# Fitting a minibinder to a charged coiled-coil surface

How does a small protein hold on to a surface where lysines, arginines and glutamates lie among methionines and tryptophans? Charged groups are costly to pull out of water, while greasy ones tend to seek cover, and on this site they are close neighbours. The target was a bacterial coiled coil domain-containing protein, or possibly one domain of it, and the binder was a helical minibinder of 87 residues. However plausible they look, all structures and binding effects here were computed, not measured.

Target sequence: MDKKEYEQKMEKRLHDMDVEIGRMNAKADAAGADVRAGYQKEIRYLRERRQALKAKLNELRSSGTDAWQDIKLGTEQAWNDLSRAVKSAWSKFR

Starting binder: SELERRRTALAIRRDVYDRKEARLDRMQRIIARRIDALEAAGGGGEEEIAALRALNRRLNAIRARYDQRIDEILDENFEVDDLELRQ

Co-folded model of the target and the binder:
Amino acid sequence: MDKKEYEQKMEKRLHDMDVEIGRMNAKADAAGADVRAGYQKEIRYLRERRQALKAKLNELRSSGTDAWQDIKLGTEQAWNDLSRAVKSAWSKFR
Amino acid sequence: SELERRRTALAIRRDVYDRKEARLDRMQRIIARRIDALEAAGGGGEEEIAALRALNRRLNAIRARYDQRIDEILDENFEVDDLELRQ
């Protein structure tokens, strides 16, 4: 997979996670006041993880095509952190 | 490719459950409006309110099952993502 293809696929994944976070935010807005604060804390954590992945993608875009493999490893770590956090939060919002 | 076919099938399945949840949302909004109207009327609707609340609890149980299926689809999406990134 070349760098441009990887960037595009990871951008799609970031967008998909934005959609998932939006769904959770809607559930939090509909929740009773007694649980809403906990849901908002989870959503804030998810947004922080998304921002970390976005920062890695920006670093990847600004890198040369020869150097991007090292940045790719950090990007995959940020993706794994975000996807695990989303999965964990989703189980709490059920 | 096989991964593309899996991703397409997962997207179709997710859309099914997204539509099912949208239908539950519409039903629960109707229920909420009827409860509000009966309460605003100032009495005489207690049996209907209780029945509507029982229906709402049943709809919440159905929603929990849909949420579980969405959770499974999300797991499979993450698996496909991992396989695709390793190519």

In the starting model, the binder's first helix met the target mainly through charged side chains, while its second ran from target Trp90 past Met17 to Tyr6. Each round made one swap in the parent, the best design up to that point.

## Helix 2 and the target's tryptophans

In round 1, the D71V change was predicted to help binding. Binder Asp71, on helix 2, had rested against target Trp90. Valine kept that contact and also reached target Lys87, while binder Asp67 lost touch with target Arg94. A small hydrocarbon probably suited the tryptophan ring better than a carboxylate that needs water around it. This variant became the parent.

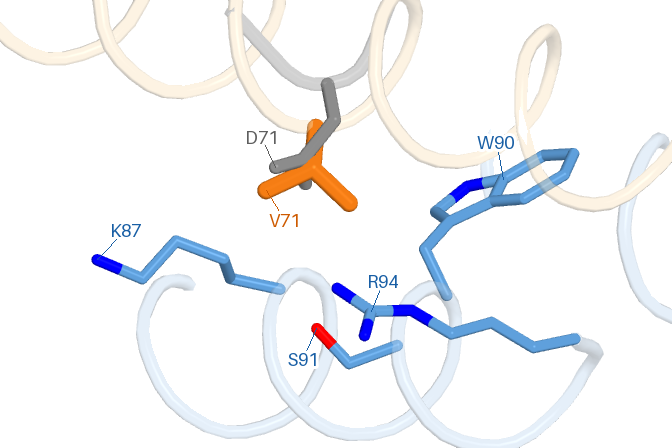
D71V, with the old side chain in gray, the new one in orange, and target Lys87, Trp90, Ser91 and Arg94 in blue. Dashes in these pictures mark polar contacts in a single prediction; the description keeps to bonds found in a majority of the models.

Introducing D82L in round 2 raised the predicted affinity, and the swap was kept. This helix 2 position only grazed the target, at Trp79 before and Asn80 afterward. Elsewhere, binder Phe78 gained target Val86 and Lys87, binder Leu85 traded target Arg13 for Lys9, and binder Val71 let go of Lys87. The benefit may have come from the helix settling differently, since the leucine's own contact explained little.

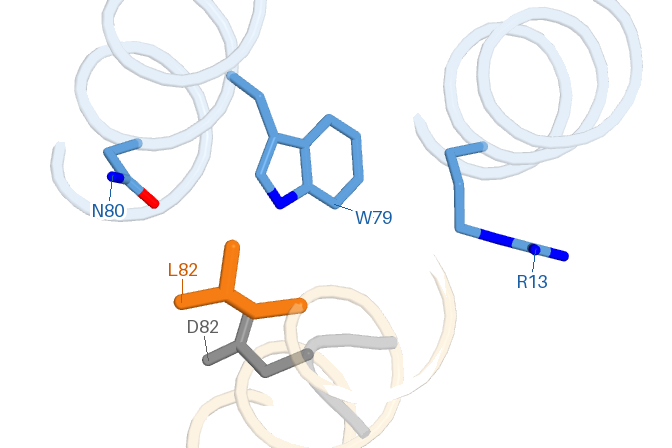
D82L, shown with target Arg13, Trp79 and Asn80.

With D67E in round 3, modelled binding suffered, so the parent stayed. Binder Asp67, on helix 2, formed a salt bridge with target Lys27 and leaned on target Trp90. The longer glutamate did both and touched target Arg94 too, so the contacts did not explain the decline.

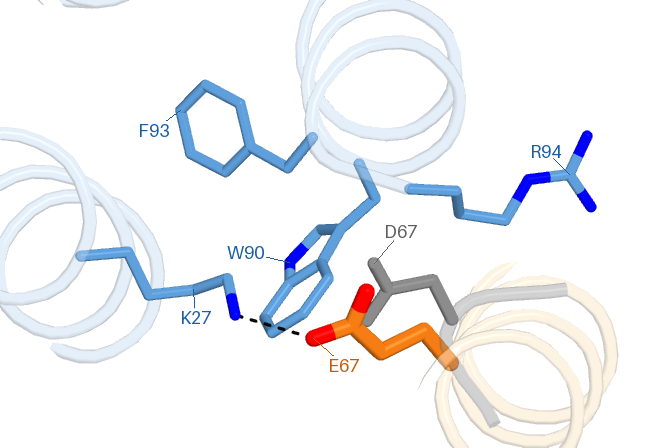
D67E among target Lys27, Trp90, Phe93 and Arg94.

## Helix 1 opposite target Glu20

The computed verdict on R14V in round 4 was much worse binding, and the swap was dropped. Binder Arg14 had paired with target Glu20 and lain against target Arg23, despite their shared positive charge. With valine, the binder could not be placed reliably on the target. A short, neutral side chain presumably lacked both the reach and the charge for this position.

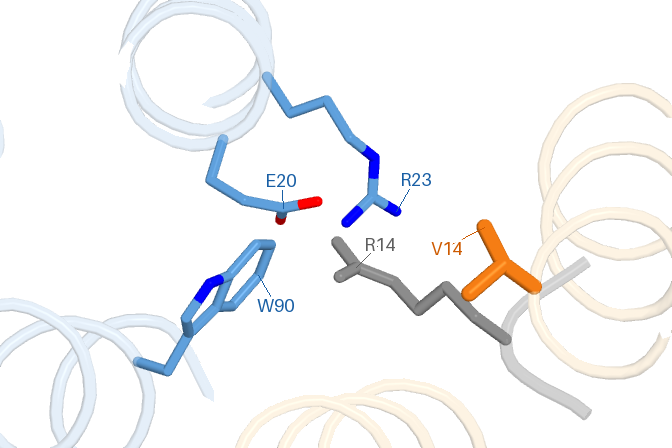
R14V beside target Glu20, Arg23 and Trp90.

## The far end of helix 2

In round 5, L85D yielded a binder expected to grip the target less firmly than the parent. Binder Leu85 had nestled against target Tyr6, Lys9 and Met10. Aspartate instead formed salt bridges with target Lys9 and Arg13, while binder Arg86 lost its bridge to target Glu76. The new ion pairs apparently could not repay the lost nonpolar packing, and leucine stayed.

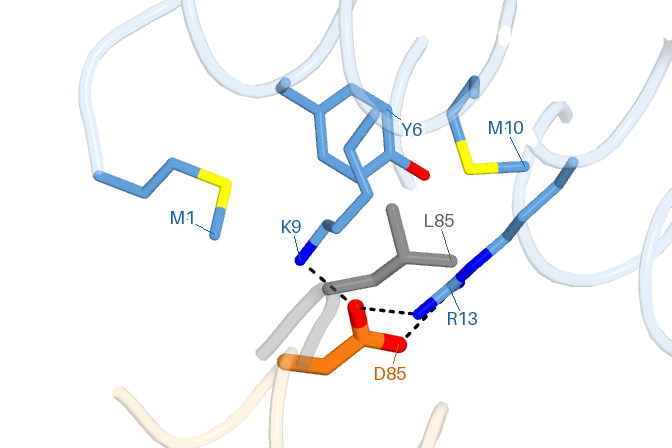
L85D with target Tyr6, Lys9, Met10 and Arg13.

The F78L variant of round 6 came out as an impaired binder in the prediction and was set aside. Binder Phe78 had spanned target Met17, Trp79, Ser83, Val86 and Lys87, whereas leucine reached only Ser83. Being greasy seemed insufficient here without the breadth of an aromatic ring.

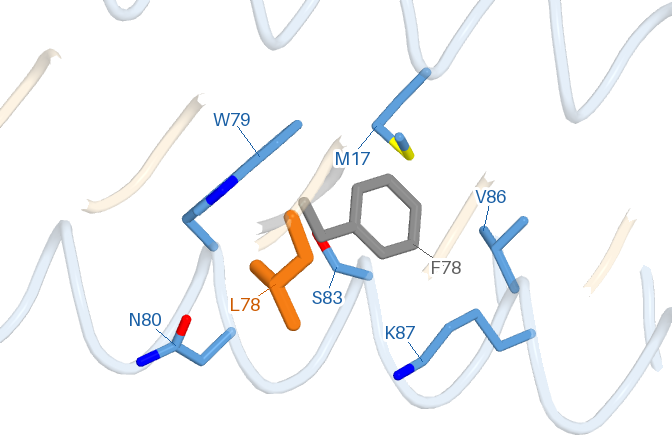
F78L amid target Met17, Trp79, Ser83, Val86 and Lys87.

## Around target Arg23, Lys27 and Trp90

In round 7, the D67N change was roughly neutral for predicted binding and was not adopted. Asparagine gave up the salt bridge to target Lys27, stayed against Trp90 and hydrogen-bonded to the backbone of target Phe93. Meanwhile, binder Asp25 picked up Lys27, and binder Arg63 engaged target Arg94. These new contacts may have offset the lost pairing.

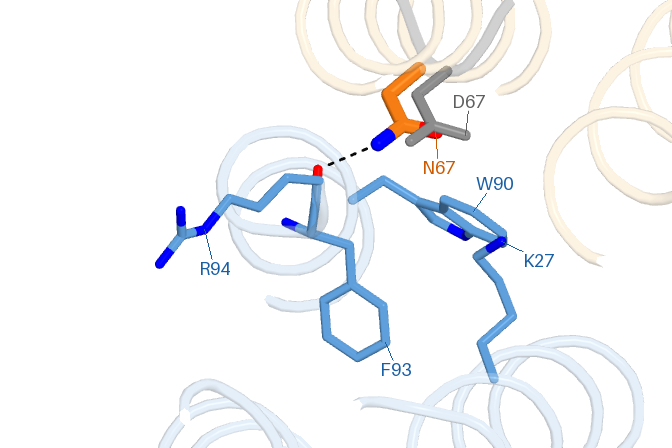
D67N near target Lys27, Trp90, Phe93 and Arg94.

Introducing D18Q in round 8 sharply lowered the predicted affinity. Binder Asp18, on helix 1, had formed a salt bridge with target Arg23, and the glutamine variant gave no trustworthy bound structure. Glutamine can hydrogen-bond, but it is longer and uncharged, which suggested that this ion pair helped to position the binder. Aspartate was retained.

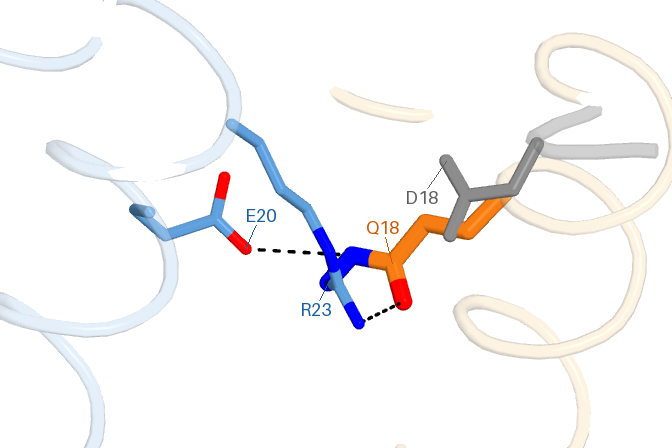
D18Q facing target Glu20 and Arg23.

With E21A in round 9, computed binding suffered, and the parent was unchanged. Binder Glu21, a turn further along helix 1, had paired with target Lys27, while alanine made no lasting contact. The lost attraction was the likely cost.

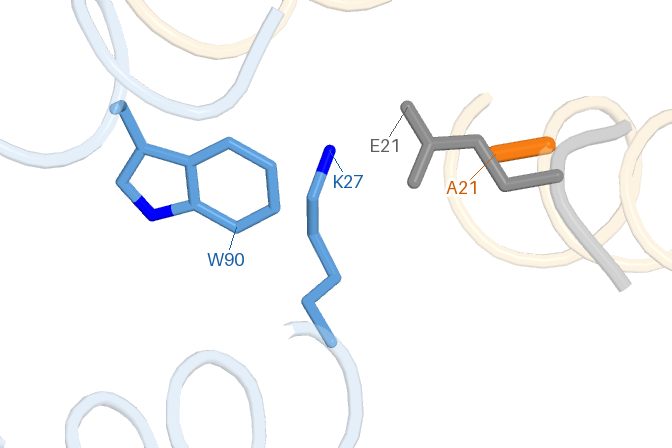
E21A with target Lys27 and Trp90.

For V71D in round 10, the predicted verdict was far weaker binding. The restored aspartate still touched target Trp90, reached Lys87 and even formed a salt bridge with target Arg94, but binder Asp67 came away from Trp90. As in round 1, a charge beside that ring appeared costly, even with a partner nearby. Valine stayed.

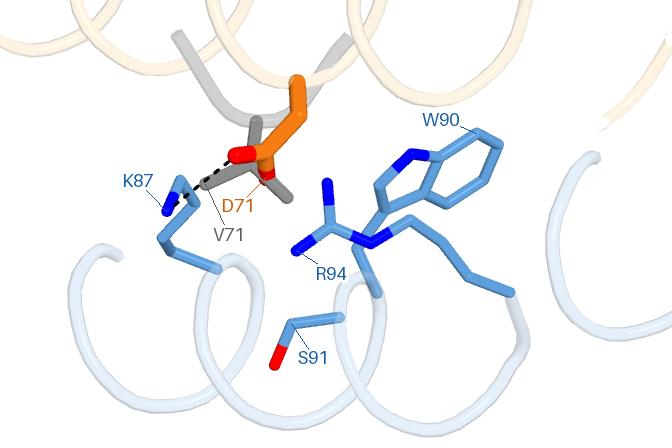
V71D against target Lys87, Trp90, Ser91 and Arg94.

## The polar flanks of helix 2

In round 11, D81A yielded a binder expected to hold on about as firmly as the parent, which remained in place. Binder Asp81 had touched target Arg13 and Trp79, forming a salt bridge with the arginine. Alanine preserved the packing without the bridge. That pairing seemed dispensable, perhaps because binder Glu84 also lay within reach of Arg13.

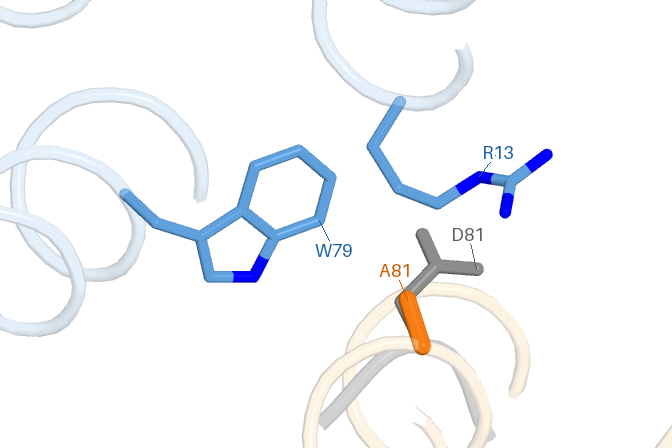
D81A beside target Arg13 and Trp79.

The R63K variant of round 12 was modelled as an improved binder and became the parent. Binder Arg63 had sat close to target Lys27, positive against positive, whereas lysine had no persistent target contact. Since the charge was unchanged, any relief from repulsion probably came from where the side chain placed it.

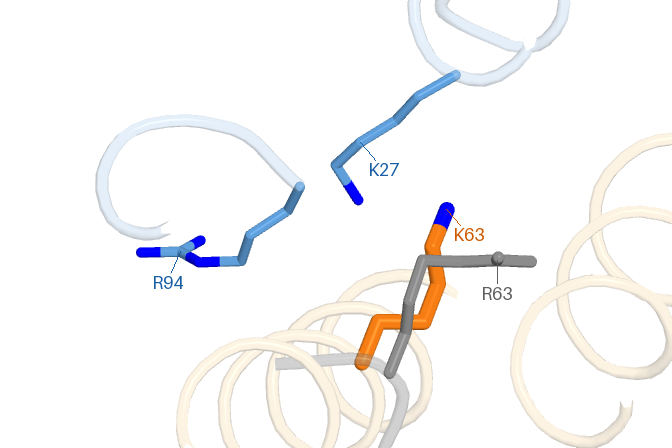
R63K with target Lys27 and Arg94.

In round 13, the D67T change hurt predicted binding and was discarded. Threonine stayed against target Trp90 but lost the salt bridge to Lys27. Asparagine had lost that bridge without harm, so charge alone was an unlikely explanation. Threonine's branched shape, or its lack of a replacement hydrogen bond, may have mattered.

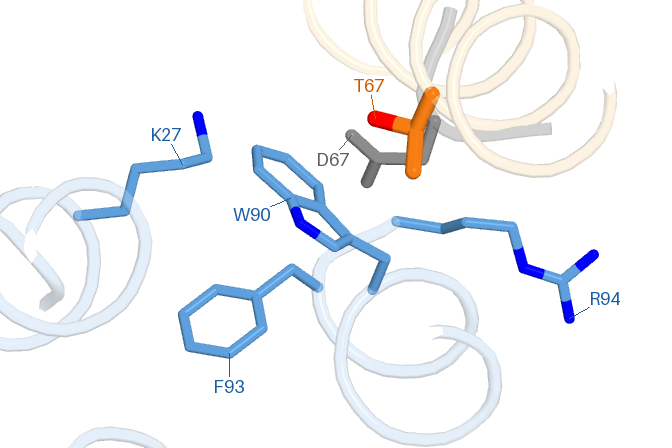
D67T among target Lys27, Trp90, Phe93 and Arg94.

## The middle of the interface

Introducing D18K in round 14 greatly lowered the expected affinity, and the parent stood. The swap put a positive side chain where binder Asp18 had paired with target Arg23, and no dependable binding arrangement emerged. Repulsion may have contributed, but neutral glutamine had also fared very badly, pointing to the missing carboxylate as the common cause.

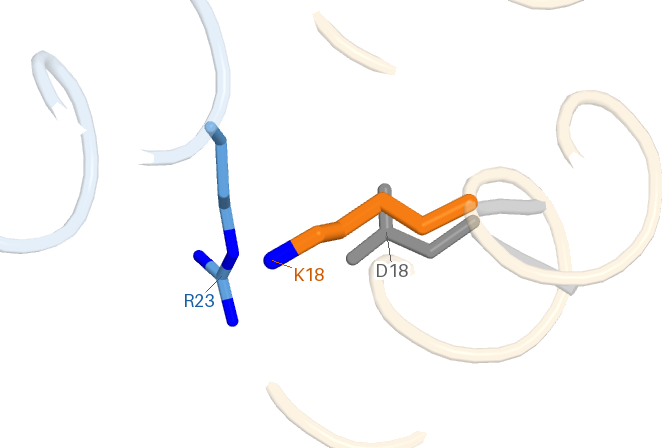
The D18K variant laid onto the parent's pose, with target Arg23.

With F78E in round 15, modelled binding suffered. Glutamate exchanged the ring's broad contact, from target Met17 to Lys87, for a salt bridge with that lysine, which binder Leu74 now also touched. An ion pair again seemed a poor substitute for nonpolar packing, and phenylalanine was kept.

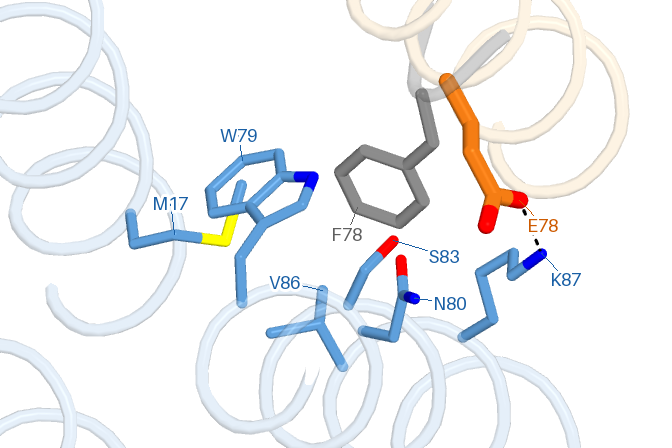
F78E amid target Met17, Trp79, Ser83, Val86 and Lys87.

## The patch around target Trp90

Round 16 tried D67N on the parent that now carried Lys63, and the computed verdict was little change. Asparagine again lost the bridge to target Lys27 and stayed against Trp90, this time hydrogen-bonding to the target backbone at both Trp90 and Phe93. Binder Asp25 took over Lys27 and binder Lys63 engaged target Arg94, while binder Phe78 lost target Val86. The trade looked even, so aspartate remained.

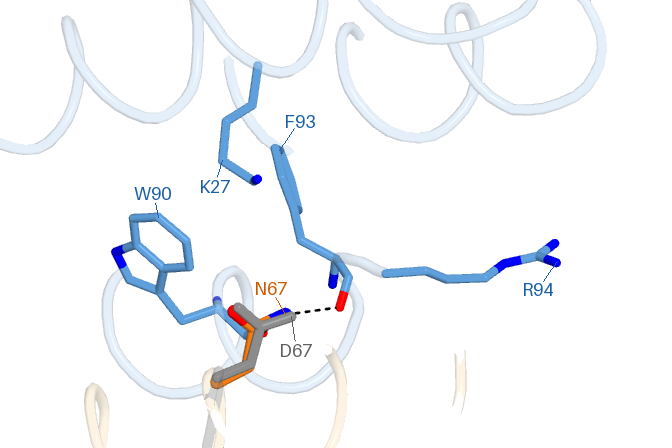
D67N with target Lys27, Trp90, Phe93 and Arg94.

In round 17, V71N yielded a binder predicted to grip less firmly than the parent, and it was dropped. Valine had lain against target Trp90, while asparagine touched target Lys87 instead. Together with the aspartate results, this suggested that the position favored a nonpolar side chain, and that being uncharged was not enough.

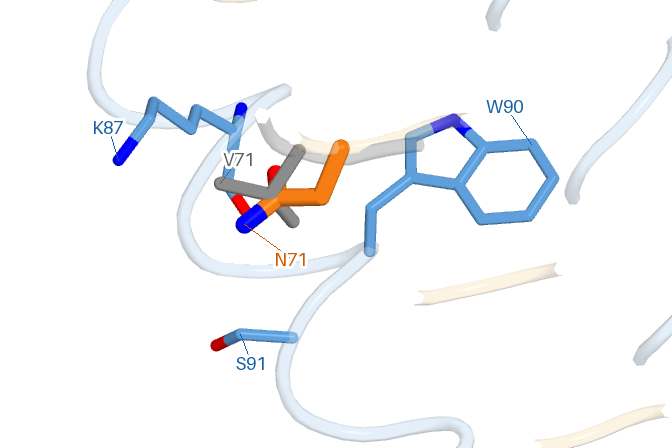
V71N near target Lys87, Trp90 and Ser91.

## The early turns of helix 1

The L3F variant of round 18 emerged as an improved binder in the prediction and became the parent. Neither leucine nor phenylalanine made sustained contact with the target. Binder Arg7 came to rest against target Arg13, and binder Phe78 lost target Trp79. The effect may have been indirect, as these contacts offered no clear explanation.

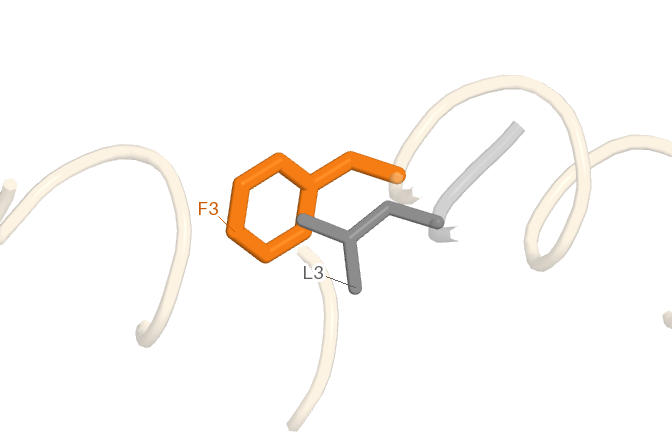
L3F, with no target residue close enough to be drawn.

In round 19, the R14W change badly hurt predicted binding and was rejected. Where binder Arg14 had engaged target Glu20 and Arg23, tryptophan left the binder without a credible docked position. A large neutral residue had now fared as poorly as a small one, suggesting that arginine's charge and flexible reach mattered more than bulk.

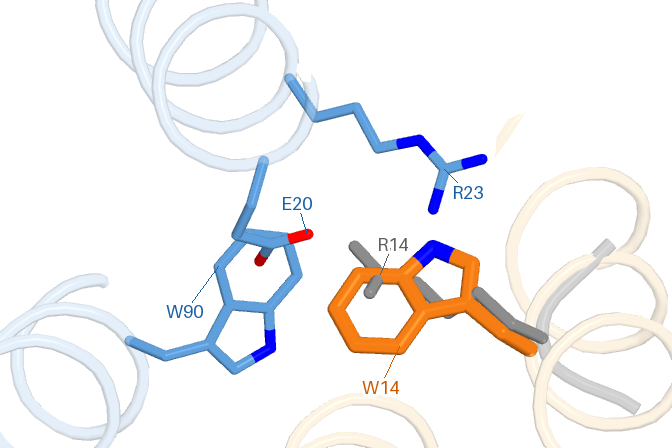
R14W beside target Glu20, Arg23 and Trp90.

## The whole interface

The best design carried L3F+R63K+D71V+D82L. It was predicted to bind far better than the starting binder, and its interface was modelled with confidence.

Final binder: SEFERRRTALAIRRDVYDRKEARLDRMQRIIARRIDALEAAGGGGEEEIAALRALNRRLNAIKARYDQRIVEILDENFEVDLLELRQ

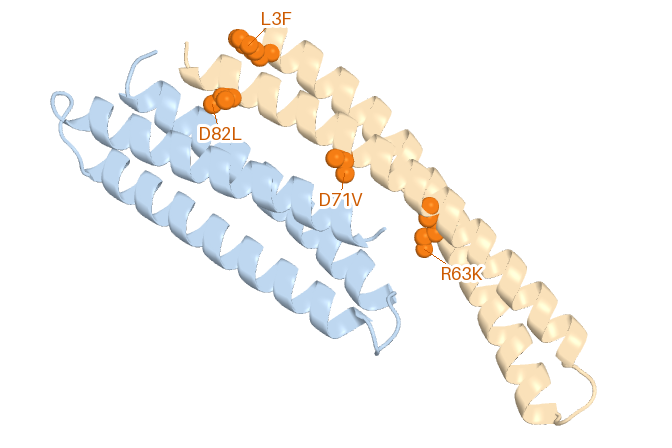
The final complex, with the target in pale blue, the binder in pale orange, and side chains that differ from the start as orange spheres.

On binder helix 1, the predictions favored complementary charges: Arg14 for target Glu20, Asp18 for target Arg23, and Glu21 for target Lys27. Every replacement tried at binder position 14 or 18 carried a large penalty.

On binder helix 2, they favored nonpolar side chains matched to the surface: a compact valine at 71 against target Trp90, an aromatic ring at 78 across target Met17, Ser83, Val86 and Lys87, and leucine at 85 against target Tyr6 and Met10. Binder position 67 suited aspartate or asparagine better than glutamate or threonine, and position 81 did not need its charge. Binder Phe3, Lys63 and Leu82 were also preferred, despite little direct contact.

Above all, the predictions argued against removing the paired charges of helix 1, shrinking the binder's ring at 78, or putting acids at binder positions 71, 78 and 85. At each of those three sites an acid found a salt bridge, and predicted binding still fell.